Interface substitutions in an antibody Fv designed against MutS

The surface covered by the binder consisted of a short loop bearing an isoleucine, the charged helix that follows it, and a neighbouring strand and loop carrying a glutamate and a tryptophan. It belonged to the DNA mismatch repair protein MutS from Acidobacteriota, of which the sequence used may be a single domain. All structures and binding changes described here were predicted by a computational model rather than observed in experiments.

Target sequence: MTEDEQPVELPIEDSIDLHTFAPRDIPDVVASYLEAAQEAGFEEVRIIHGRGIGVQKERVRGVLEKSALVEAFEEATPDRGGWGATVVRLARLRSS

Starting Fv: VH: EVQLVESGGGLVQPGGSLRLSCAASGFTSDEINMHWVRQAPGKGLEWVAGILGDFLDTYYADSVKGRFTISADTSKNTAYLQMNSLRAEDTAVYYCARYELEPTSLSVYWGQGTLVTVSS VL: DIQMTQSPSSLSASVGDRVTITCRASQDIDDDLAWYQQKPGKAPKLLISWGKSLQSGVPSRFSGSGSGTDFTLTISSLQPEDFATYYCQQYDELPLTFGQGTKVEIK

The two are predicted to dock like this:
Amino acid sequence: MTEDEQPVELPIEDSIDLHTFAPRDIPDVVASYLEAAQEAGFEEVRIIHGRGIGVQKERVRGVLEKSALVEAFEEATPDRGGWGATVVRLARLRSS
Amino acid sequence: EVQLVESGGGLVQPGGSLRLSCAASGFTSDEINMHWVRQAPGKGLEWVAGILGDFLDTYYADSVKGRFTISADTSKNTAYLQMNSLRAEDTAVYYCARYELEPTSLSVYWGQGTLVTVSS
Amino acid sequence: DIQMTQSPSSLSASVGDRVTITCRASQDIDDDLAWYQQKPGKAPKLLISWGKSLQSGVPSRFSGSGSGTDFTLTISSLQPEDFATYYCQQYDELPLTFGQGTKVEIK
Repeated sequence: MTEDEQPVELPIEDSIDLHTFAPRDIPDVVASYLEAAQEAGFEEVRIIHGRGIGVQKERVRGVLEKSALVEAFEEATPDRGGWGATVVRLARLRSS
Repeated sequence: EVQLVESGGGLVQPGGSLRLSCAASGFTSDEINMHWVRQAPGKGLEWVAGILGDFLDTYYADSVKGRFTISADTSKNTAYLQMNSLRAEDTAVYYCARYELEPTSLSVYWGQGTLVTVSS
Repeated sequence: DIQMTQSPSSLSASVGDRVTITCRASQDIDDDLAWYQQKPGKAPKLLISWGKSLQSGVPSRFSGSGSGTDFTLTISSLQPEDFATYYCQQYDELPLTFGQGTKVEIK
């Protein structure tokens, strides 16, 4: 395998901030982020969706509830983003 | 029947304290999303404080930070606003409001309001 | 903090008139905007959410439009019960903020 076939990898972090994305794009952004985070070996990630009355929080949770990559999720503690963030435990990759 | 009932308003001198209560009943959701909004006589609506989520995260308007404390007792389905170091400009009707988010809609429930008068 | 600016502060109108109230946010709030009606001595009543979604039980003469920063509430044919003060409110982020209100009075 040559370097020419490997995509340029953007740095993946154990958190993502969703405030810059259009609401309609959020489901796809979250799904893509979860895949990249699992492939990068993260076991826990934090999704930062905002601190309003919970509009973006509900959109994010809708995606997490349906994702096979998600083992569990919960509201972040105040020191990790509180109401404005959700902590996600990723399903481990399994040998077949 | 969904209902919010405020209580605890009254007349108090500057520098004094009051504790407001907002008792909720008839709601089916367990998620806390409770707010206090006030309205000075003849004036508009001003958000004061909110308490949200599983960890009861609290948020305050700059005008009340350090003087007011919002809290909740989930076993009683009741939110509270402890108001200390009261000033004349805190004179207002205080409403509690509950936000309920749904996939395609928003519901906001308001209590009837309780009057706080801060005067010498 | 997101400032909400309403125009006009007051207006006079007759029964049957078309009334338009505008609300501008100091930053993009998507469609996270509510319109309320308030009558003296009463709590606010939610009319419209998401900028344009009419609440159950609210007459169809009320409509909302806009997104981003510029929003409009329209009453297509003013009725006697519509004389009240109207507020916009953003709920995109805390602190929640309201416009200063628009008083709709009988001419």

Residues were numbered sequentially along each chain. Binder residues are marked heavy or light, and all others belong to the target. Each round modified the running best, initially the starting Fv.

Round 1 introduced heavy Leu101Pro and heavy Thr104Tyr in CDR-H3. The leucine had rested on target Ile53, Gly54, Val55 and Glu58, while the threonine had no consistent partner. The pair was predicted to be beneficial and became the running best. The proline kept those contacts except Glu58, and the tyrosine lay against target Arg59. Heavy Pro103 now met Glu58 and Arg59, with a backbone hydrogen bond to the latter, although light Trp50 left Val55. A stiffer loop, added aromatic packing, or both may have seated CDR-H3 against the helix.

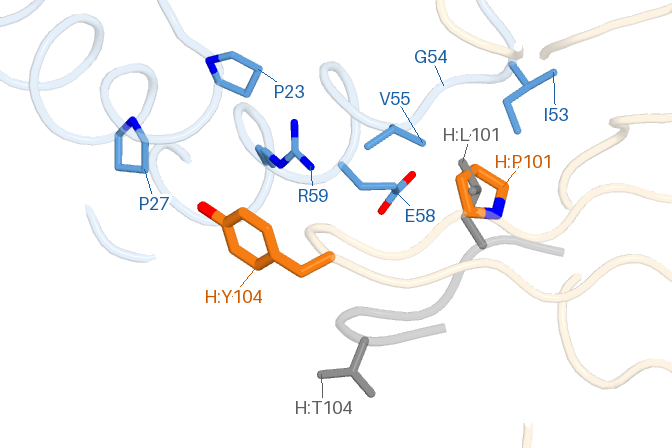
Heavy Leu101Pro and Thr104Tyr near target Ile53, Val55, Glu58 and Arg59, with old side chains gray, new ones orange and target residues blue. In every panel, a dashed line is a polar contact in that particular model; the description keeps to bonds found in a majority of the models.

Round 2 combined heavy Gly53Asn in CDR-H2 with light Asp30Arg in CDR-L1. The glycine had grazed target Glu75 and Trp83, and the aspartate had leaned on Pro23. A large predicted loss followed, and the running best stood. The variant could not be placed reliably, so its contacts were unknown; crowding at the former glycine was one possible cause.

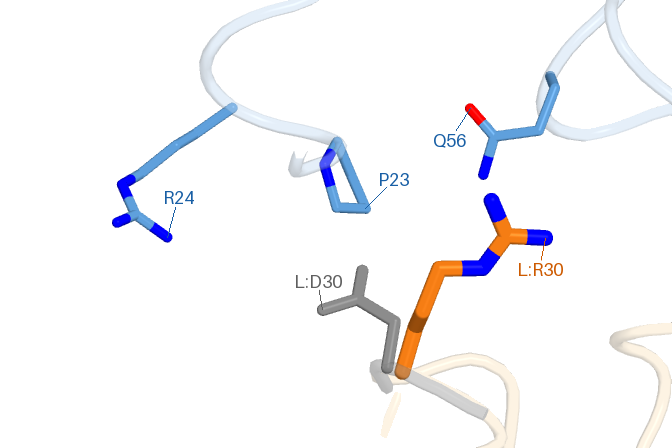
Light Asp30Arg beside target Pro23, Arg24 and Gln56.

In round 3, heavy Tyr99Thr replaced a CDR-H3 ring lying on target Ile53, and light Asp30Glu lengthened the side chain at Pro23. By the model, this variant was far less likely to bind. No dependable binding geometry emerged. Since the light-chain substitution preserved charge, uncovering the nonpolar isoleucine seemed the likelier cause.

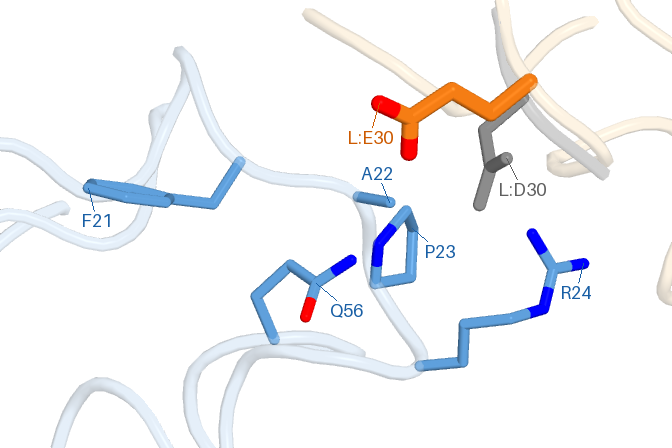
Light Asp30Glu, overlaid on the earlier design's pose, near target Pro23 and Arg24.

Round 4 made heavy Tyr99Leu, heavy Tyr104Glu and light Asp30Lys, at positions contacting target Ile53, Arg59 and Pro23, respectively. The set was predicted to be severely damaging. The binder's position was left uncertain. Hydrophobicity at Ile53 and an opposite charge near Arg59 may have been poor replacements for broad aromatic rings, though the lysine could also have contributed.

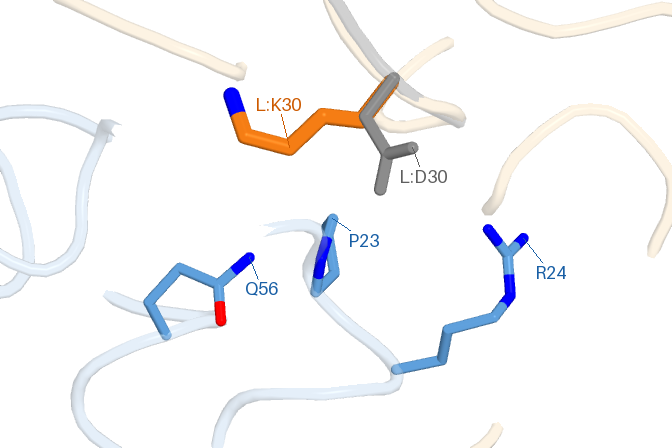
Light Asp30Lys, overlaid on the earlier design's pose, near target Pro23, Arg24 and Gln56.

Round 5 paired heavy Asp57Ser with heavy Pro101Ile. The CDR-H2 aspartate had hydrogen-bonded to the backbone of target Trp83, close to the similarly charged Glu75, and the proline had covered Ile53, Gly54 and Val55. The predicted loss was large. No trustworthy complex was obtained, but serine may have been too short for the hydrogen bond, and isoleucine may have reshaped CDR-H3.

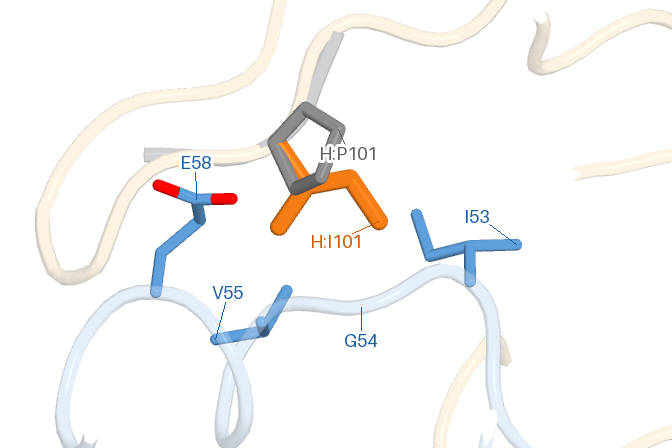
Heavy Pro101Ile, overlaid on the earlier design's pose, with target Ile53, Gly54, Val55 and Glu58.

Round 6 brought heavy Leu52Arg, Phe55Arg and Tyr104Gly. The leucine had touched target Trp83, the phenylalanine the stretch from Glu75 to Pro78, and the tyrosine Arg59. Together they were predicted to be strongly deleterious. The model found no convincing placement, plausibly because nonpolar packing had been stripped from both CDR-H2 and CDR-H3.

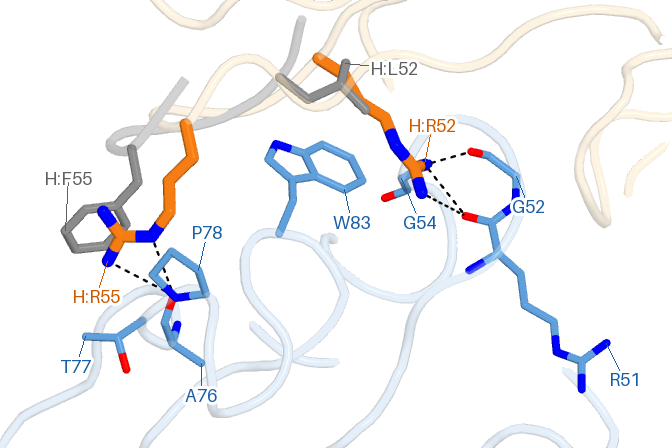
Heavy Phe55Arg and Leu52Arg with target Ala76, Thr77, Pro78 and Trp83.

In round 7, heavy Ile32Arg changed a CDR-H1 residue that brushed target Trp83, and heavy Asp57Val replaced the partner of that tryptophan's backbone. The design was less likely to bind, by the model. Neither new residue held a contact, and heavy Glu31 came off Trp83. Valine's side chain cannot form hydrogen bonds, a cost that may have outweighed any relief of repulsion from target Glu75.

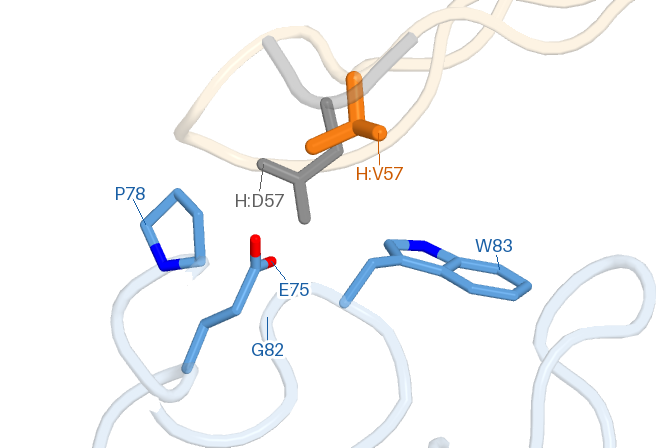
Heavy Asp57Val near target Glu75, Gly82 and Trp83.

Round 8 tested heavy Asn33Lys in CDR-H1 with light Asp32Gly in CDR-L1. The asparagine had hydrogen-bonded to the backbone of target Ile53, while the aspartate only skimmed Val55. The result was a predicted loss. Both positions disengaged, although light Trp50 regained Val55. Lysine was probably too long to reproduce the asparagine's close-range bond.

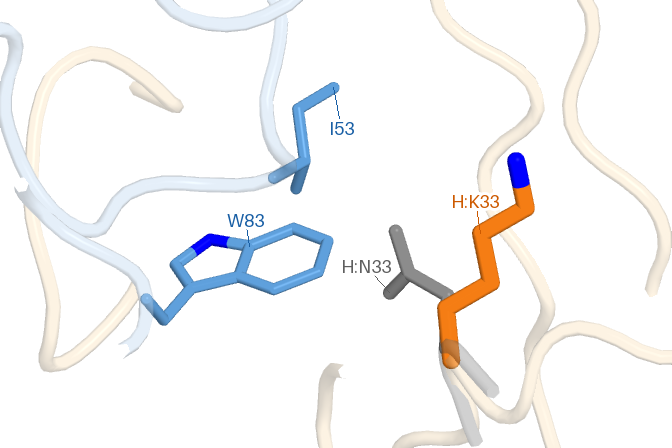
Heavy Asn33Lys with target Ile53 and Trp83.

Round 9 joined heavy Leu52Asp, at the contact with target Trp83, to light Asp30Glu, at the contact with Pro23. This was predicted to be highly damaging. The new contacts could not be established, but placing a carboxylate against the tryptophan ring would be expected to cost both packing and hydration.

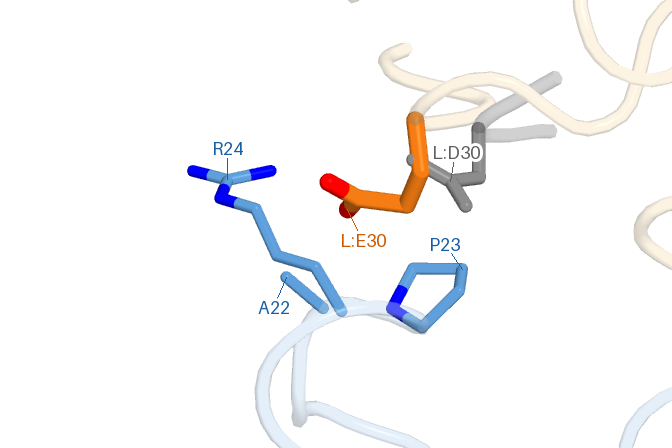
Light Asp30Glu beside target Ala22, Pro23 and Arg24.

Round 10 comprised heavy Gly53Met, heavy Tyr99Trp and light Asp30Tyr. The glycine had sat just within reach of target Glu75 and Trp83, the tyrosine on Ile53 and the aspartate on Pro23. The model rated binding much less likely. It gave no reliable arrangement of the chains; every replacement was larger, so steric crowding was a reasonable suspicion.

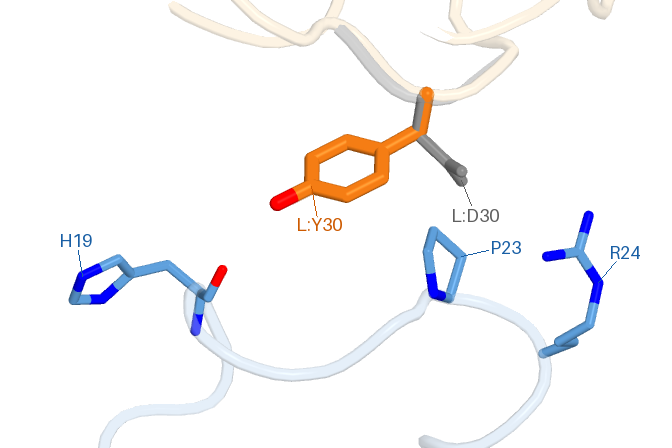
Light Asp30Tyr, overlaid on the earlier design's pose, near target His19, Pro23 and Arg24.

Round 11 made heavy Asp57Phe, Tyr59Ile and Leu106Glu. The aspartate had bonded to the backbone of target Trp83, the tyrosine had lightly touched that residue, and the CDR-H3 leucine had adjoined Ile53. A large loss was predicted. With the pose unresolved, plausible causes included the missing hydrogen-bond acceptor and a new charge beside the isoleucine.

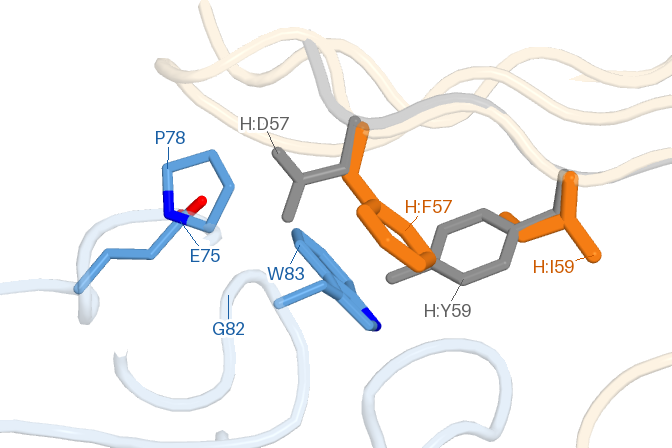
Heavy Asp57Phe and Tyr59Ile, overlaid on the earlier design's pose, with target Glu75, Gly82 and Trp83.

Round 12 introduced heavy Phe55Tyr and Asp57Glu. The phenylalanine had spanned target Glu75 to Pro78, and the aspartate had held the Trp83 backbone. The pair was predicted to be advantageous and was carried forward as the running best. The tyrosine retained Glu75, Thr77 and Pro78 but not Ala76. The glutamate, still near Glu75, kept the hydrogen bond and also reached Gly82. Elsewhere, heavy Tyr59 met target Arg51 and heavy Pro101 met Glu58. Similar chemistry with longer reach probably improved the fit, though neither substitution could be credited alone.

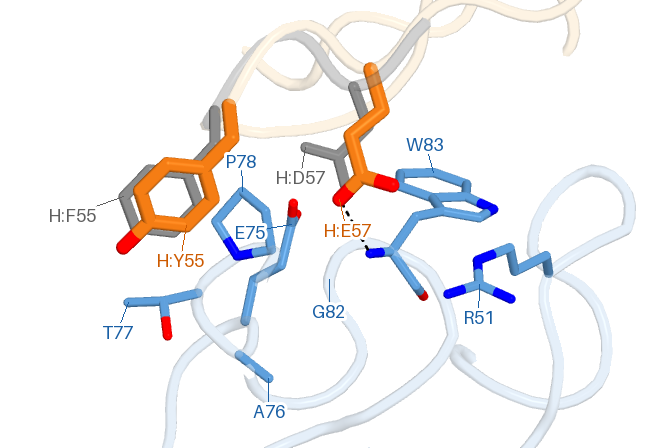
Heavy Phe55Tyr and Asp57Glu with target Glu75, Thr77, Pro78, Gly82 and Trp83.

In round 13, heavy His35Ile altered a CDR-H1 residue in marginal contact with target Ile53, and heavy Tyr59Glu replaced the CDR-H2 ring on Arg51. The combination was predicted to be deleterious. The glutamate formed a salt bridge with Arg51, but target Ile53 lost its contacts with heavy position 35 and heavy Pro101, along with its hydrogen bond to heavy Asn33. The histidine may have supported the site around Ile53, whose loosening apparently outweighed the new ion pair.

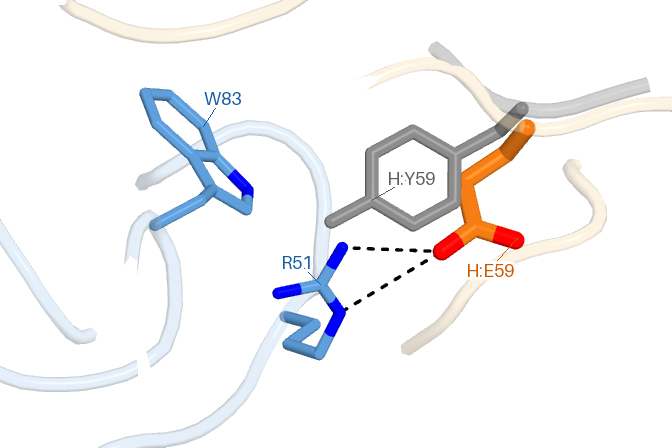
Heavy Tyr59Glu with target Arg51 and Trp83.

Round 14 combined heavy Tyr99Arg and Leu106Asp, both at contacts with target Ile53, with light Asp30Asn at Pro23. Binding became far less likely, by the model. No credible pose was available, but surrounding a hydrocarbon side chain with charges was a likely liability.

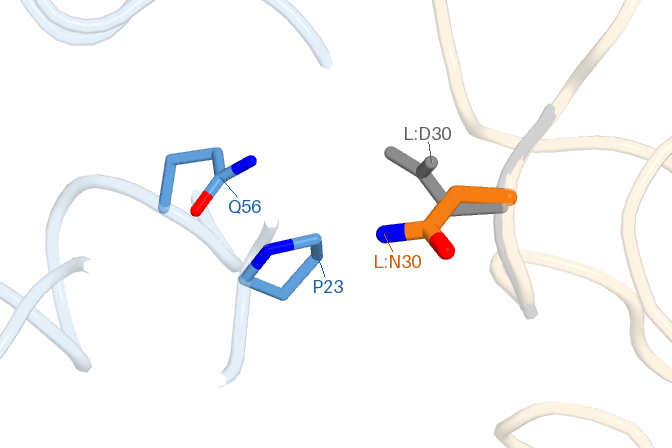
Light Asp30Asn, overlaid on the earlier design's pose, near target Pro23 and Gln56.

Round 15 paired heavy Glu102Ile in CDR-H3 with light Tyr91Val in CDR-L3. The glutamate had grazed target Val55 and Glu58, and the tyrosine had covered Ile53 and Val55. The outcome was a predicted loss. The new isoleucine remained peripheral, while the new valine reached only Ile53. Light Trp50 picked up Val55 but perhaps could not compensate for the missing ring.

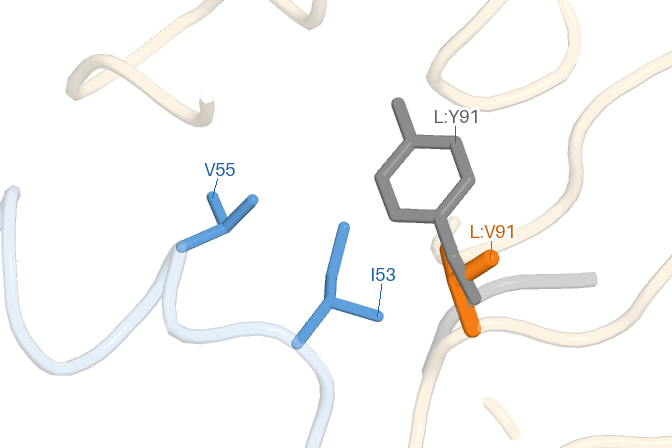
Light Tyr91Val with target Ile53 and Val55.

Round 16 made heavy Tyr59Arg, heavy Glu102Arg and light Asp32Asn. The tyrosine had rested on target Arg51, the glutamate had skimmed Val55 and Glu58, and the aspartate by then formed a salt bridge with target Arg59. This set gave a predicted gain and became the running best. Heavy Arg59 had no lasting contact, heavy Arg102 stayed marginal, and light Asn32 merely brushed Val55, without the salt bridge. The contacts did not explain the gain. A less negative binder might have suited target Glu58 and Glu75 at longer range.

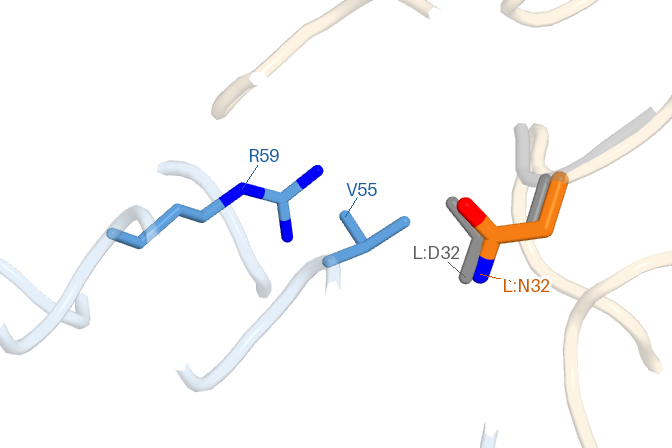
Light Asp32Asn with target Val55 and Arg59.

Round 17 tested heavy Asn33Ser, light Asn32Pro and light Leu96Thr. The heavy-chain asparagine had bonded to the backbone of target Ile53 and touched Trp83, the light-chain asparagine had grazed Val55, and the CDR-L3 leucine had flanked Ile53. The set was predicted to be strongly deleterious. The serine scarcely reached Ile53, the threonine lost it, and heavy Pro103 parted from target Glu58 and Arg59. The new proline and light Trp50 met Val55, and light Asp92 hydrogen-bonded to Gln56, but these additions seemingly could not offset the weakened hold on Ile53 and the helix.

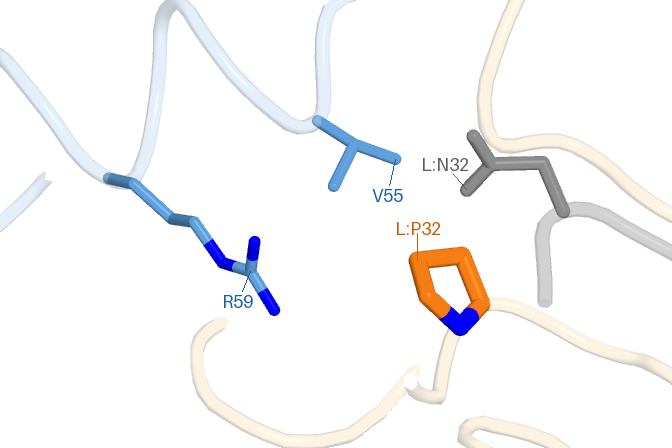
Light Asn32Pro with target Val55 and Arg59.

Round 18 introduced heavy Gly53Leu and light Glu93Asp. The glycine had faintly contacted target Glu75 and Trp83, as the CDR-L3 glutamate had Gly52. The model predicted a large loss. The aspartate remained marginal, whereas the leucine pressed against target Lys57, Glu75 and Trp83. Heavy Glu31 gained a salt bridge to Arg61, and heavy Asp54 lost its packing against Glu75. Since asparagine and methionine had also accompanied large losses here, CDR-H2 probably depended on glycine's small size or backbone freedom.

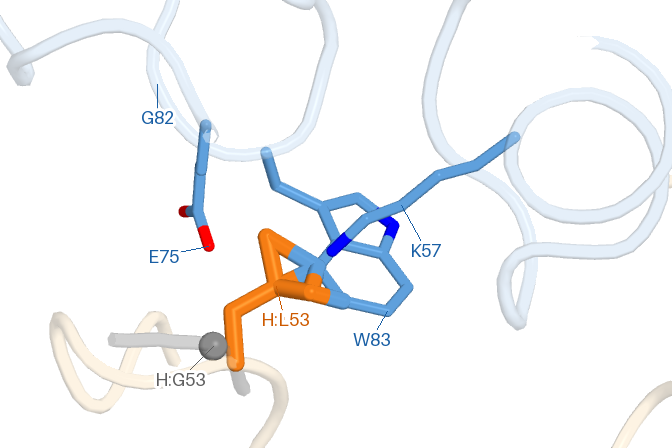
Heavy Gly53Leu with target Lys57, Glu75, Gly82 and Trp83.

The best design overall came from round 16 and carried heavy Phe55Tyr, Asp57Glu, Tyr59Arg, Leu101Pro, Glu102Arg and Thr104Tyr, with light Asp32Asn. By the model, it was far more likely to bind than the starting Fv, and its interface was predicted with moderate confidence.

Final Fv: VH: EVQLVESGGGLVQPGGSLRLSCAASGFTSDEINMHWVRQAPGKGLEWVAGILGDYLETRYADSVKGRFTISADTSKNTAYLQMNSLRAEDTAVYYCARYEPRPYSLSVYWGQGTLVTVSS VL: DIQMTQSPSSLSASVGDRVTITCRASQDIDDNLAWYQQKPGKAPKLLISWGKSLQSGVPSRFSGSGSGTDFTLTISSLQPEDFATYYCQQYDELPLTFGQGTKVEIK

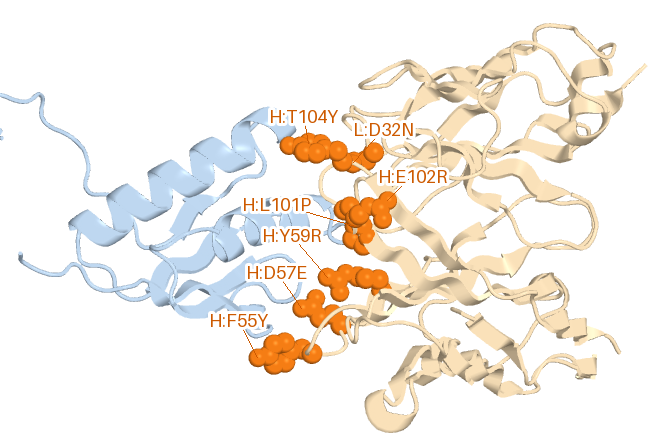
The whole final complex, with the target pale blue, the binder pale orange and side chains that differ from the start as orange spheres.

Because substitutions always came in groups, preferences at single positions remained inferences. The predictions favored a nonpolar enclosure for target Ile53 and Val55, built from aromatic heavy Tyr99 and light Tyr91 and aliphatic heavy Pro101, heavy Leu106 and light Leu96, with heavy Asn33 bonding to the Ile53 backbone and heavy His35 nearby. Around target Trp83 and Glu75 to Pro78, they favored leucine at heavy 52, glycine at heavy 53, an aromatic ring at heavy 55 and a carboxylate at heavy 57 to engage the Trp83 backbone. Along the helix, the preferred design set heavy Pro103 and Tyr104 against target Arg59 and kept the salt bridge from heavy Glu31 to Lys57.

The predictions disfavored charged or smaller replacements for the side chains packed against Ile53, a charge at heavy 52, and any of the side chains tried at heavy 53. Every variant that changed light Asp30 fared badly, but each also altered heavy 52, 53 or 99, so its own importance was unresolved. Heavy 59, heavy 102 and light 32 could accept a joint shift toward positive charge, whereas new contacts gained while disturbing the central ones brought no predicted benefit.